Biochemist: How does a nanobody grip a surface where charged side chains surround a few greasy ones, when burying a charge means stripping away its water? The target is the molybdopterin synthase sulfur carrier subunit from Opitutae.

Target sequence: MQITFRYTSQLATAAGAAEEMVEVENGSSLVDLLRDLAAKHDTDFSKFVVDKDGNVAPTLVVAVNGSQVSFEELVSLDKDSEVMLITPMSGG

Starting nanobody: QVQLQESGGGLVQPGGSLRLSCAASGDISSLTSDGWYRQSPGKQRELVATIYKGGLIYHVYSVKGRFTISRENAKNAWYLQMNSLKPEDTGVYYCHAGSLGRPPSWGQGTQVTVSS

Co-folded model of the target and the binder:
């Protein structure tokens, strides 16, 4: 299936693009995909997405097809989707 | 330490197909990505395709629709199905395994030659 990651401001700058279209295995976990995305990019990008333990950064807001998701439960993607990564003001 | 072994290279005609295999052994617990690179004569090694631990897949634009990376987690193996091969696909293909915070591991390479 095809996933489009959309980036806001700081992430877009770090990625060098406002969006990234990728192929993903069906039924993939969103948390695992965010870890993959961090592994694909450099530390300037990945520091906004995951913490040092590989958990989703607590300041990252994620929306799938326009609906914000919570990482307290397993979120799996089973169809072509748009995933927006929103970095709130980091305070710095 | 991770050891990678490629197989499945060879000589094919344009339009033909090959399937490359990579088997990983050793300390594989830290691997984050599994992939294929290639090196054509006179060029630098270039990424062909990657499959990440969580299921993210990347193919370089020149092989999209023709090559498919896949994996078999039970065997710690991944594959590159190469269809509609062209002479410009000729080169040495290396399997590649990425790790968090460590240098990647490389296979020894397998020759793919696409020629009439």
């Amino acid at each position: 299936m095809q996933i489009t990651f959309r980036y806001t401001s700081q992430l877009a700058t770090a990625a060098g693009a406002a969006e990234e279209m990728v192929e993903v295995e069906n039924g993939s976990s969103l948390v695992d995909l965010l870890r993959d995305l961090a592994a694909k990019h450099d530390t300037d990008f990945s520091k906004f997405v995951v913490d040092k333990d590989g958990n989703v950064a607590p300041t990252l807001v994620v929306a799938v097809n326009g609906s914000q998701v919570s990482f307290e439960e397993l979120v799996s993607l089973d169809k072509d989707s748009e995933v927006m990564l929103i970095t709130p003001m980091s305070g710095g | 330490q991770v050891q990678l072994q490629e197989s499945g290279g060879g000589l094919v005609q344009p339009g033909g197909s090959l399937r490359l295999s990579c088997a990983a052994s050793g300390d594989i617990s830290s691997l984050t990505s599994d992939g294929w690179y290639r090196q054509s004569p006179g060029k630098q090694r270039e990424l062909v395709a990657t499959i990440y631990k969580g299921g993210l897949i990347y193919h370089v634009y020149s092989v999209k629709g023709r090559f498919t990376i896949s994996r078999e987690n039970a065997k710690n193996a991944w594959y590159l199905q190469m269809n509609s091969l062209k002479p410009e696909d000729t080169g040495v293909y290396y399997c590649h395994a990425g790790s968090l915070g460590r240098p990647p591991s490389w296979g020894q390479g397998t020759q793919v030659t696409v020629s009439s």

Structural biologist: Every structure and binding effect here comes from computational prediction, with no laboratory measurement behind it. Numbering is sequential along each chain, without an antibody scheme. Mutations are always in the binder, made on the best design so far.

Biochemist: The first trial puts valine in place of Tyr52 and glutamine in place of Lys53, in CDR2. Improvement or regression?

Structural biologist: A predicted regression, so the starting design stays. Neither version docks reliably, which leaves no contacts to explain the difference.

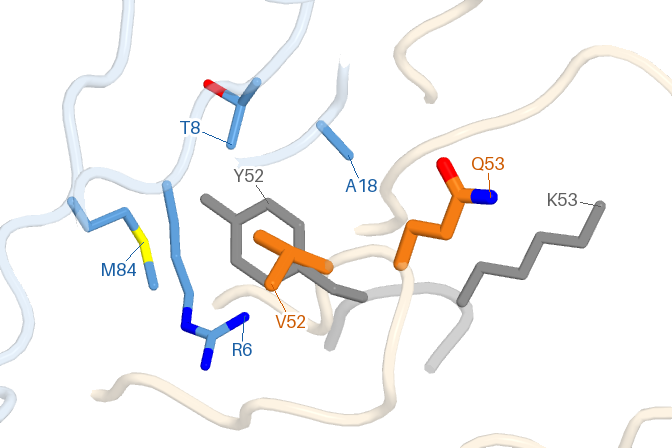
Valine in place of Tyr52 and glutamine in place of Lys53, with the old binder laid onto the new pose, old side chains gray, new ones orange, and target Arg6, Thr8, Ala18 and Met84 blue. These views use one predicted model apiece and draw its polar contacts as dashes; some don't hold up in repeat predictions, and the text doesn't count them.

Biochemist: Is binding worse or better with serine in place of Lys53, lysine in place of Ile57 and glutamate in place of Tyr58?

Structural biologist: Better, by prediction, and all three carry forward. CDR2 now finds a definite seat. Lys57 pairs its backbone with that of target Glu23, as neighboring strands do, and lies against Glu23 and Glu25. Glu58 forms a salt bridge with target Lys40, despite the like charge of target Glu20 nearby. Ser53 only grazes target Asp36. Complementary charges plausibly help, though no mutation is tested alone.

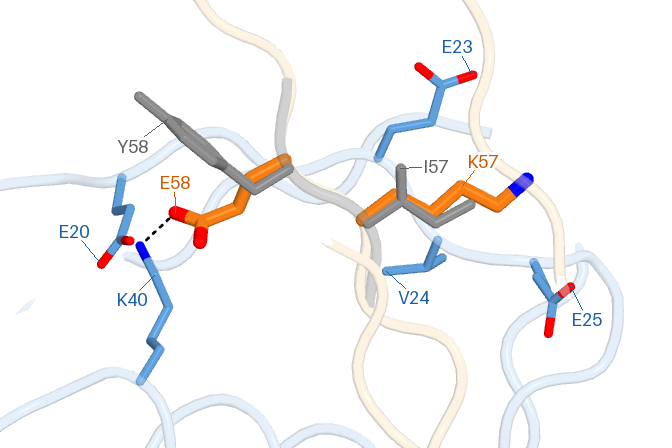
Lysine in place of Ile57 and glutamate in place of Tyr58, with target Glu20, Glu23, Glu25 and Lys40.

Biochemist: With serine in place of Gly54 and threonine in place of Lys57, would the binder hold more firmly?

Structural biologist: No, far less firmly in the model, which loses any dependable placement. Gly54 had hydrogen-bonded through its backbone to target Asp36. Glycine permits tight turns and close approaches that even serine may obstruct, but threonine could also disturb the pairing with target Glu23.

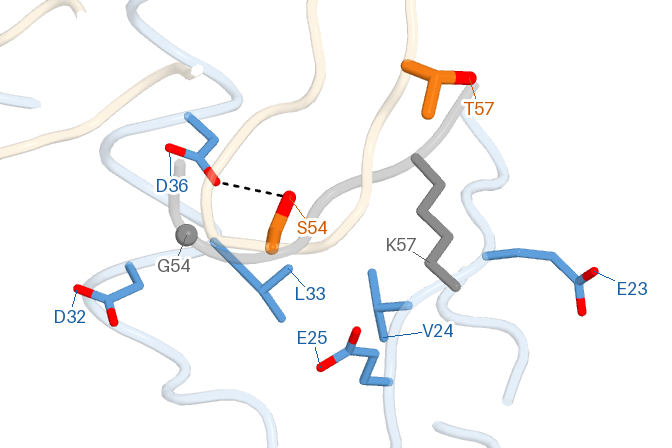
Serine in place of Gly54 and threonine in place of Lys57, with target Glu23, Glu25 and Asp36.

Biochemist: Tell me plainly whether isoleucine in place of Ser53, with asparagine in place of Gly54, helps or harms.

Structural biologist: It harms predicted binding greatly, and no convincing complex remains. Ser53 made little contact, so I suspect the side chain added at 54, where the backbone approached target Asp36. Branched isoleucine might strain the turn too.

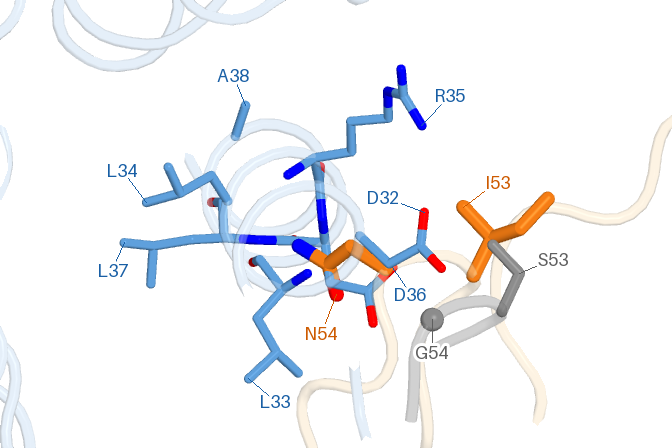
Isoleucine in place of Ser53 and asparagine in place of Gly54, laid onto the earlier pose beside target Asp32, Leu33 and Asp36.

Biochemist: Is phenylalanine in place of Leu31, with glutamate in place of Gly98, worth pursuing?

Structural biologist: Yes, it is predicted to bind better, and both are kept. Position 31 is in CDR1 and 98 in CDR3. Neither touches the target consistently before or after, so contacts don't explain the gain.

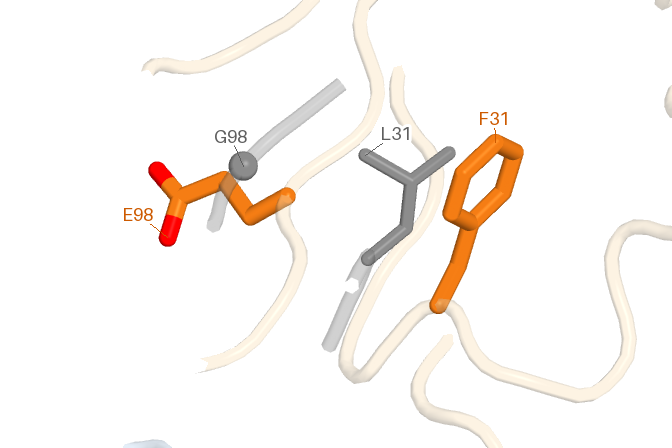
Phenylalanine in place of Leu31 and glutamate in place of Gly98, with no target residue close enough to draw.

Biochemist: Would isoleucine in place of Lys57 and tyrosine in place of Glu58 make it bind any differently?

Structural biologist: Yes, more weakly, as modelled. Isoleucine keeps the backbone bond to target Glu23 but loses contact with Glu25, and tyrosine gives up the salt bridge to target Lys40. Binder Leu56 also slips off target Val24. A new salt bridge from framework Arg71 to target Glu25 apparently can't compensate. Backbone pairing can survive a substitution while side-chain contacts are lost.

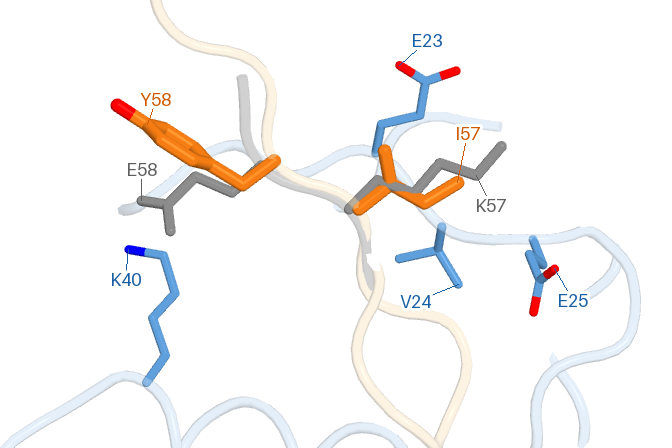
Isoleucine in place of Lys57 and tyrosine in place of Glu58, with target Glu23, Val24, Glu25 and Lys40.

Biochemist: Is arginine in place of Tyr52, with tryptophan in place of Gly54, an improvement or a regression?

Structural biologist: A large computed regression, with no settled pose. Tyr52 had rested on the target's helix at Asp36, Ala39 and Lys40, while the Gly54 backbone bonded to target Ser28 and Asp36. Arginine lacks the broad aromatic face, and tryptophan probably overfills the turn.

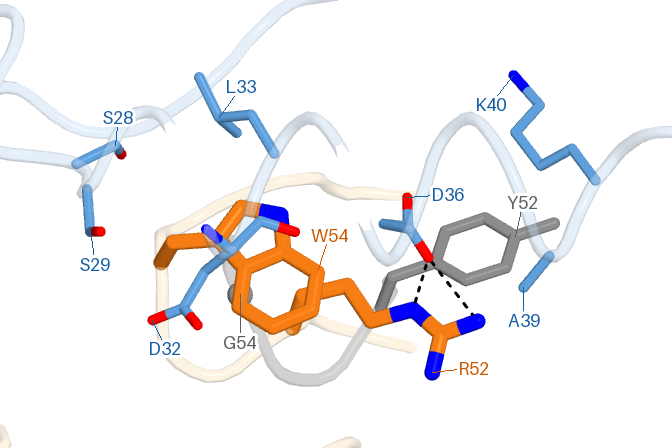
Arginine in place of Tyr52 and tryptophan in place of Gly54, with target Ser28, Asp36, Ala39 and Lys40.

Biochemist: Worse or better with leucine in place of Gly54, aspartate in place of Gly55 and arginine in place of Lys57?

Structural biologist: Far worse in the prediction, and the docking becomes uncertain. The Gly55 backbone had bonded to target Asp36 and the backbone of Glu25. Aspartate would bring negative charge between those acids, with leucine adding bulk next door. Arginine preserves the charge at 57, so it seems a less likely cause.

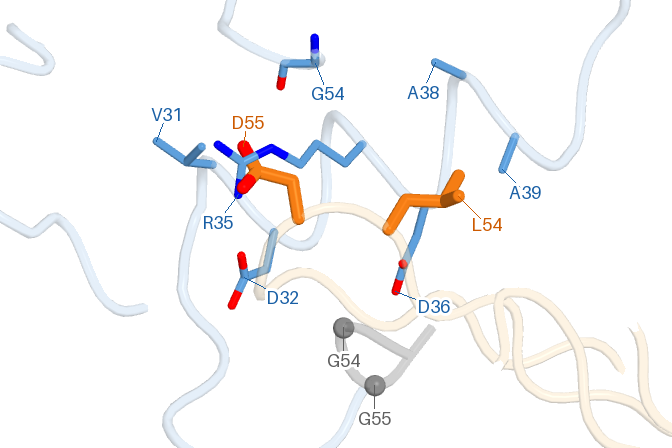
Leucine in place of Gly54 and aspartate in place of Gly55, laid onto the earlier pose near target Asp32, Arg35 and Asp36.

Biochemist: Would arginine in place of Tyr52, histidine in place of Gly54 and lysine in place of Leu56 give a firmer hold?

Structural biologist: No, a much looser one is expected, without a trustworthy pose. Leu56 had nestled among target Val22, Val24, Asp36 and Leu37, its backbone bonded to Asp36. Burying lysine in that largely hydrophobic spot should be costly, though the other mutations also alter contacting residues.

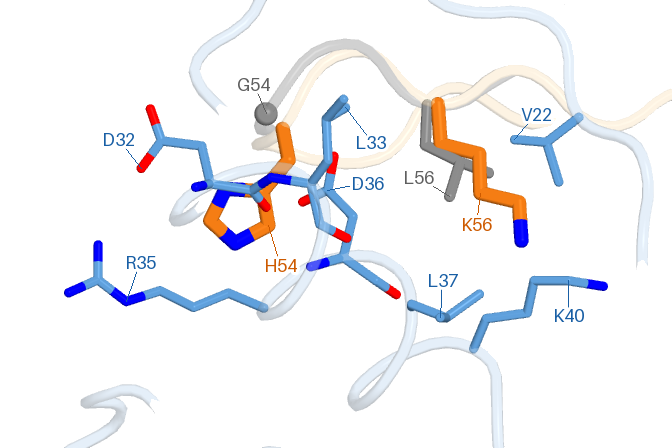
Histidine in place of Gly54 and lysine in place of Leu56, laid onto the earlier pose near target Val22, Asp36 and Leu37.

Biochemist: Does methionine in place of Asp34, with lysine in place of Ser53, help or harm?

Structural biologist: It helps predicted binding, and both carry forward. Position 34, in CDR1, makes no lasting contact either way, and lysine merely brushes target Asp36, as serine did. Elsewhere, binder Ile51 now meets target Glu25, and binder Arg71 forms a salt bridge with that glutamate. The benefit may be indirect, perhaps through how the loops settle.

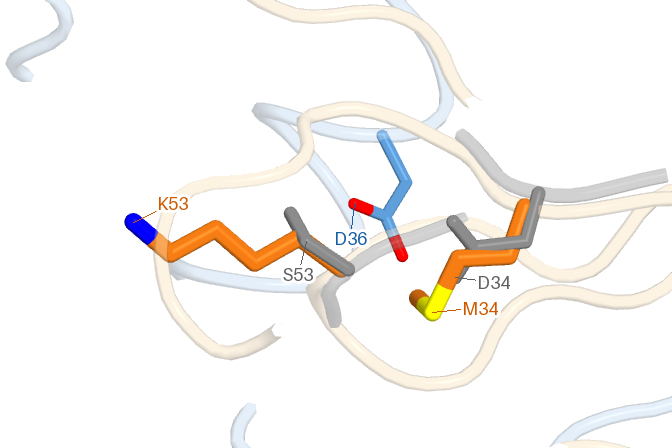
Methionine in place of Asp34 and lysine in place of Ser53, with target Asp36.

Biochemist: Is phenylalanine in place of Ile51, with tyrosine in place of Glu58, worth pursuing?

Structural biologist: No, modelled binding is worse. Phenylalanine still touches target Glu25, and tyrosine lies against target Lys40, but a neutral ring cannot form the salt bridge. Binder Leu56 again loses target Val24. Both trials that restore Tyr58 fall behind, suggesting that the charge matters, though neither isolates it.

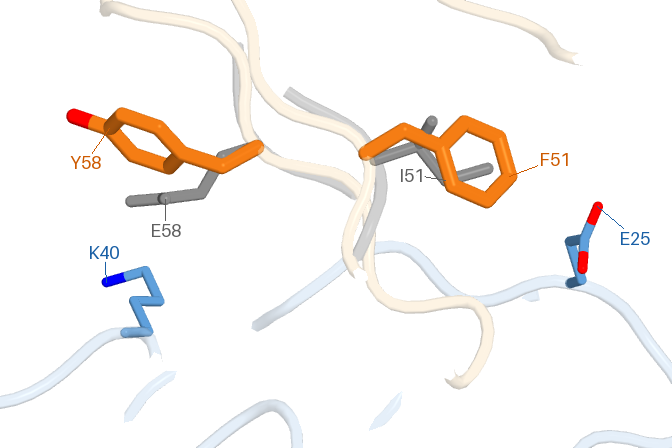
Phenylalanine in place of Ile51 and tyrosine in place of Glu58, with target Glu25 and Lys40.

Biochemist: Would tyrosine in place of Ile51 and leucine in place of Gly55 change binding?

Structural biologist: Yes, it is predicted to be far weaker, with no clear docking position. Both original residues met target Glu25, and Gly55 also bonded to target Asp36. Leucine may block that close backbone approach, although the larger ring at 51 could contribute.

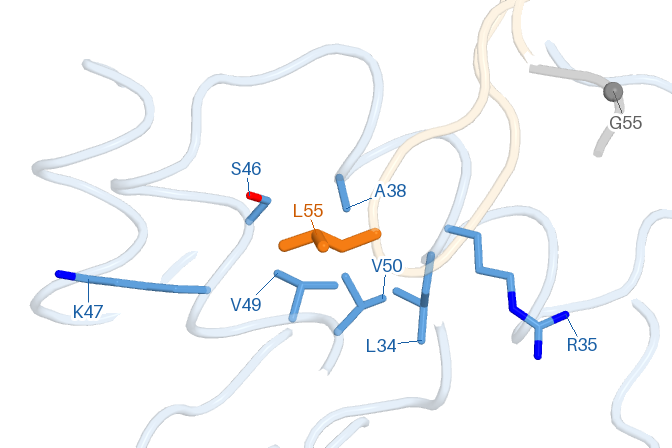
Leucine in place of Gly55, laid onto the earlier pose with target Leu34, Arg35 and Ala38.

Biochemist: Arginine in place of Ser30 and aspartate in place of Pro104: improvement or regression?

Structural biologist: Neither; the prediction is on par, and the best design so far stays. These CDR1 and CDR3 positions have no persistent target contact in either version, so the new charges presumably find no partners there.

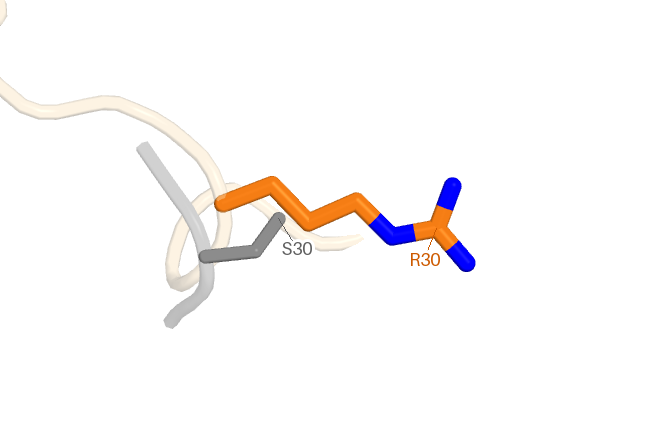
Arginine in place of Ser30, with no target residue close enough to draw.

Biochemist: Is binding worse or better with serine in place of Lys53, proline in place of Leu100 and glutamate in place of Arg102?

Structural biologist: About unchanged, as computed, so they aren't kept. Either residue at 53 only skims target Asp36, and the CDR3 positions stay out of steady contact.

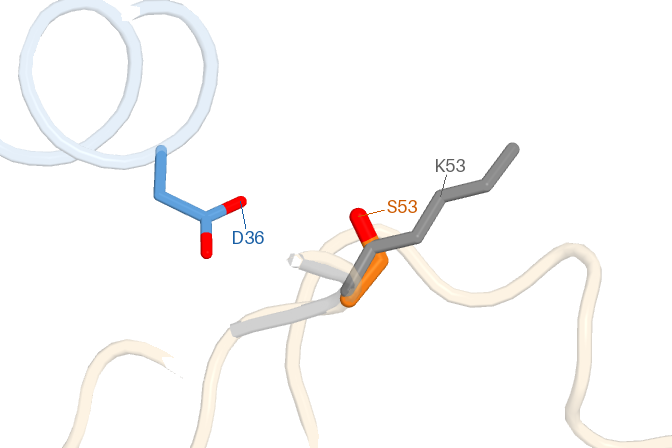
Serine in place of Lys53, with target Asp36.

Biochemist: Would it hold more firmly with serine in place of Lys53, alanine in place of Ser99 and proline in place of Leu100?

Structural biologist: No, about as firmly in the model, and nothing is adopted. Contact at 53 stays marginal, and the CDR3 residues gain none. That serine is tolerated again hints that Met34 mattered more than Lys53 in their joint gain, but the accompanying mutations leave doubt.

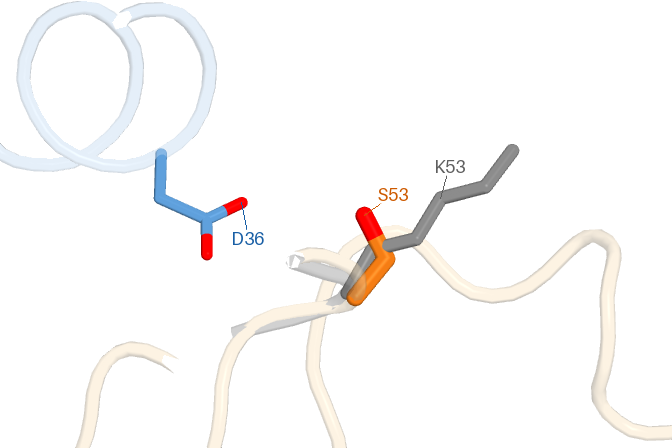
Serine in place of Lys53, beside target Asp36.

Biochemist: Does asparagine in place of Tyr52, with lysine in place of Glu58, help or harm?

Structural biologist: It harms predicted binding severely, and the binder has no reliable seat. Asparagine is probably too small to cover the target's helix as tyrosine did, and lysine would face target Lys40 with a like charge where there was a salt bridge. Either could be responsible.

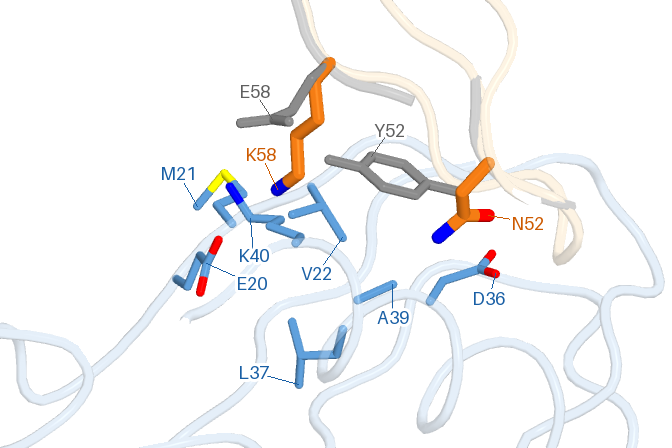
Asparagine in place of Tyr52 and lysine in place of Glu58, laid onto the earlier pose near target Glu20, Asp36, Ala39 and Lys40.

Biochemist: Which design comes out best overall?

Structural biologist: The one carrying Phe31, Met34, Lys57, Glu58 and Glu98, with position 53 back at its original lysine. It is predicted to bind far better than the start, with moderate confidence in the interface.

Final sequence: QVQLQESGGGLVQPGGSLRLSCAASGDISSFTSMGWYRQSPGKQRELVATIYKGGLKEHVYSVKGRFTISRENAKNAWYLQMNSLKPEDTGVYYCHAESLGRPPSWGQGTQVTVSS

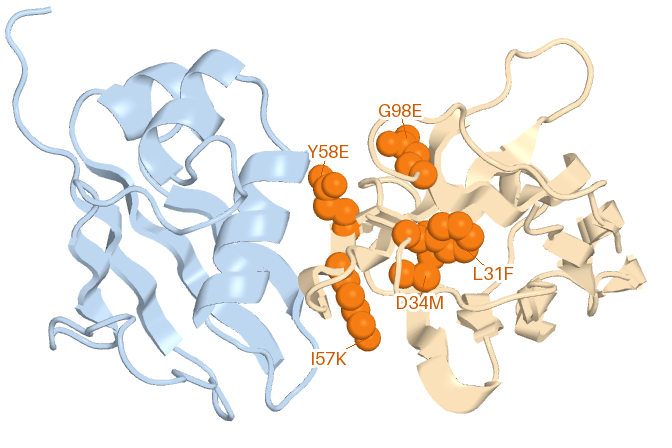
The final complex, with the target pale blue, the binder pale orange and side chains that differ from the start as orange spheres.

Biochemist: So what does this target want from a binder?

Structural biologist: The predictions favor a CDR2 that pairs with the target's strand and fits closely against its helix. That means glycines at binder positions 54 and 55 for backbone bonds around target Asp36, aromatic Tyr52 on the helix, and hydrophobic Leu56 against target Val22, Val24 and Leu37. Around these, they favor complementary charges: binder Lys57 beside target Glu23, binder Glu58 with target Lys40, and framework Arg71 with target Glu25, which binder Ile51 also touches. Position 53 accepts lysine or serine, and the tested CDR3 positions seem tolerant.

They disfavor side chains on either glycine, losing the ring at 52, a charge at 56, and a neutral or positive residue at 58. Since the mutations come in groups, each of these preferences is an inference.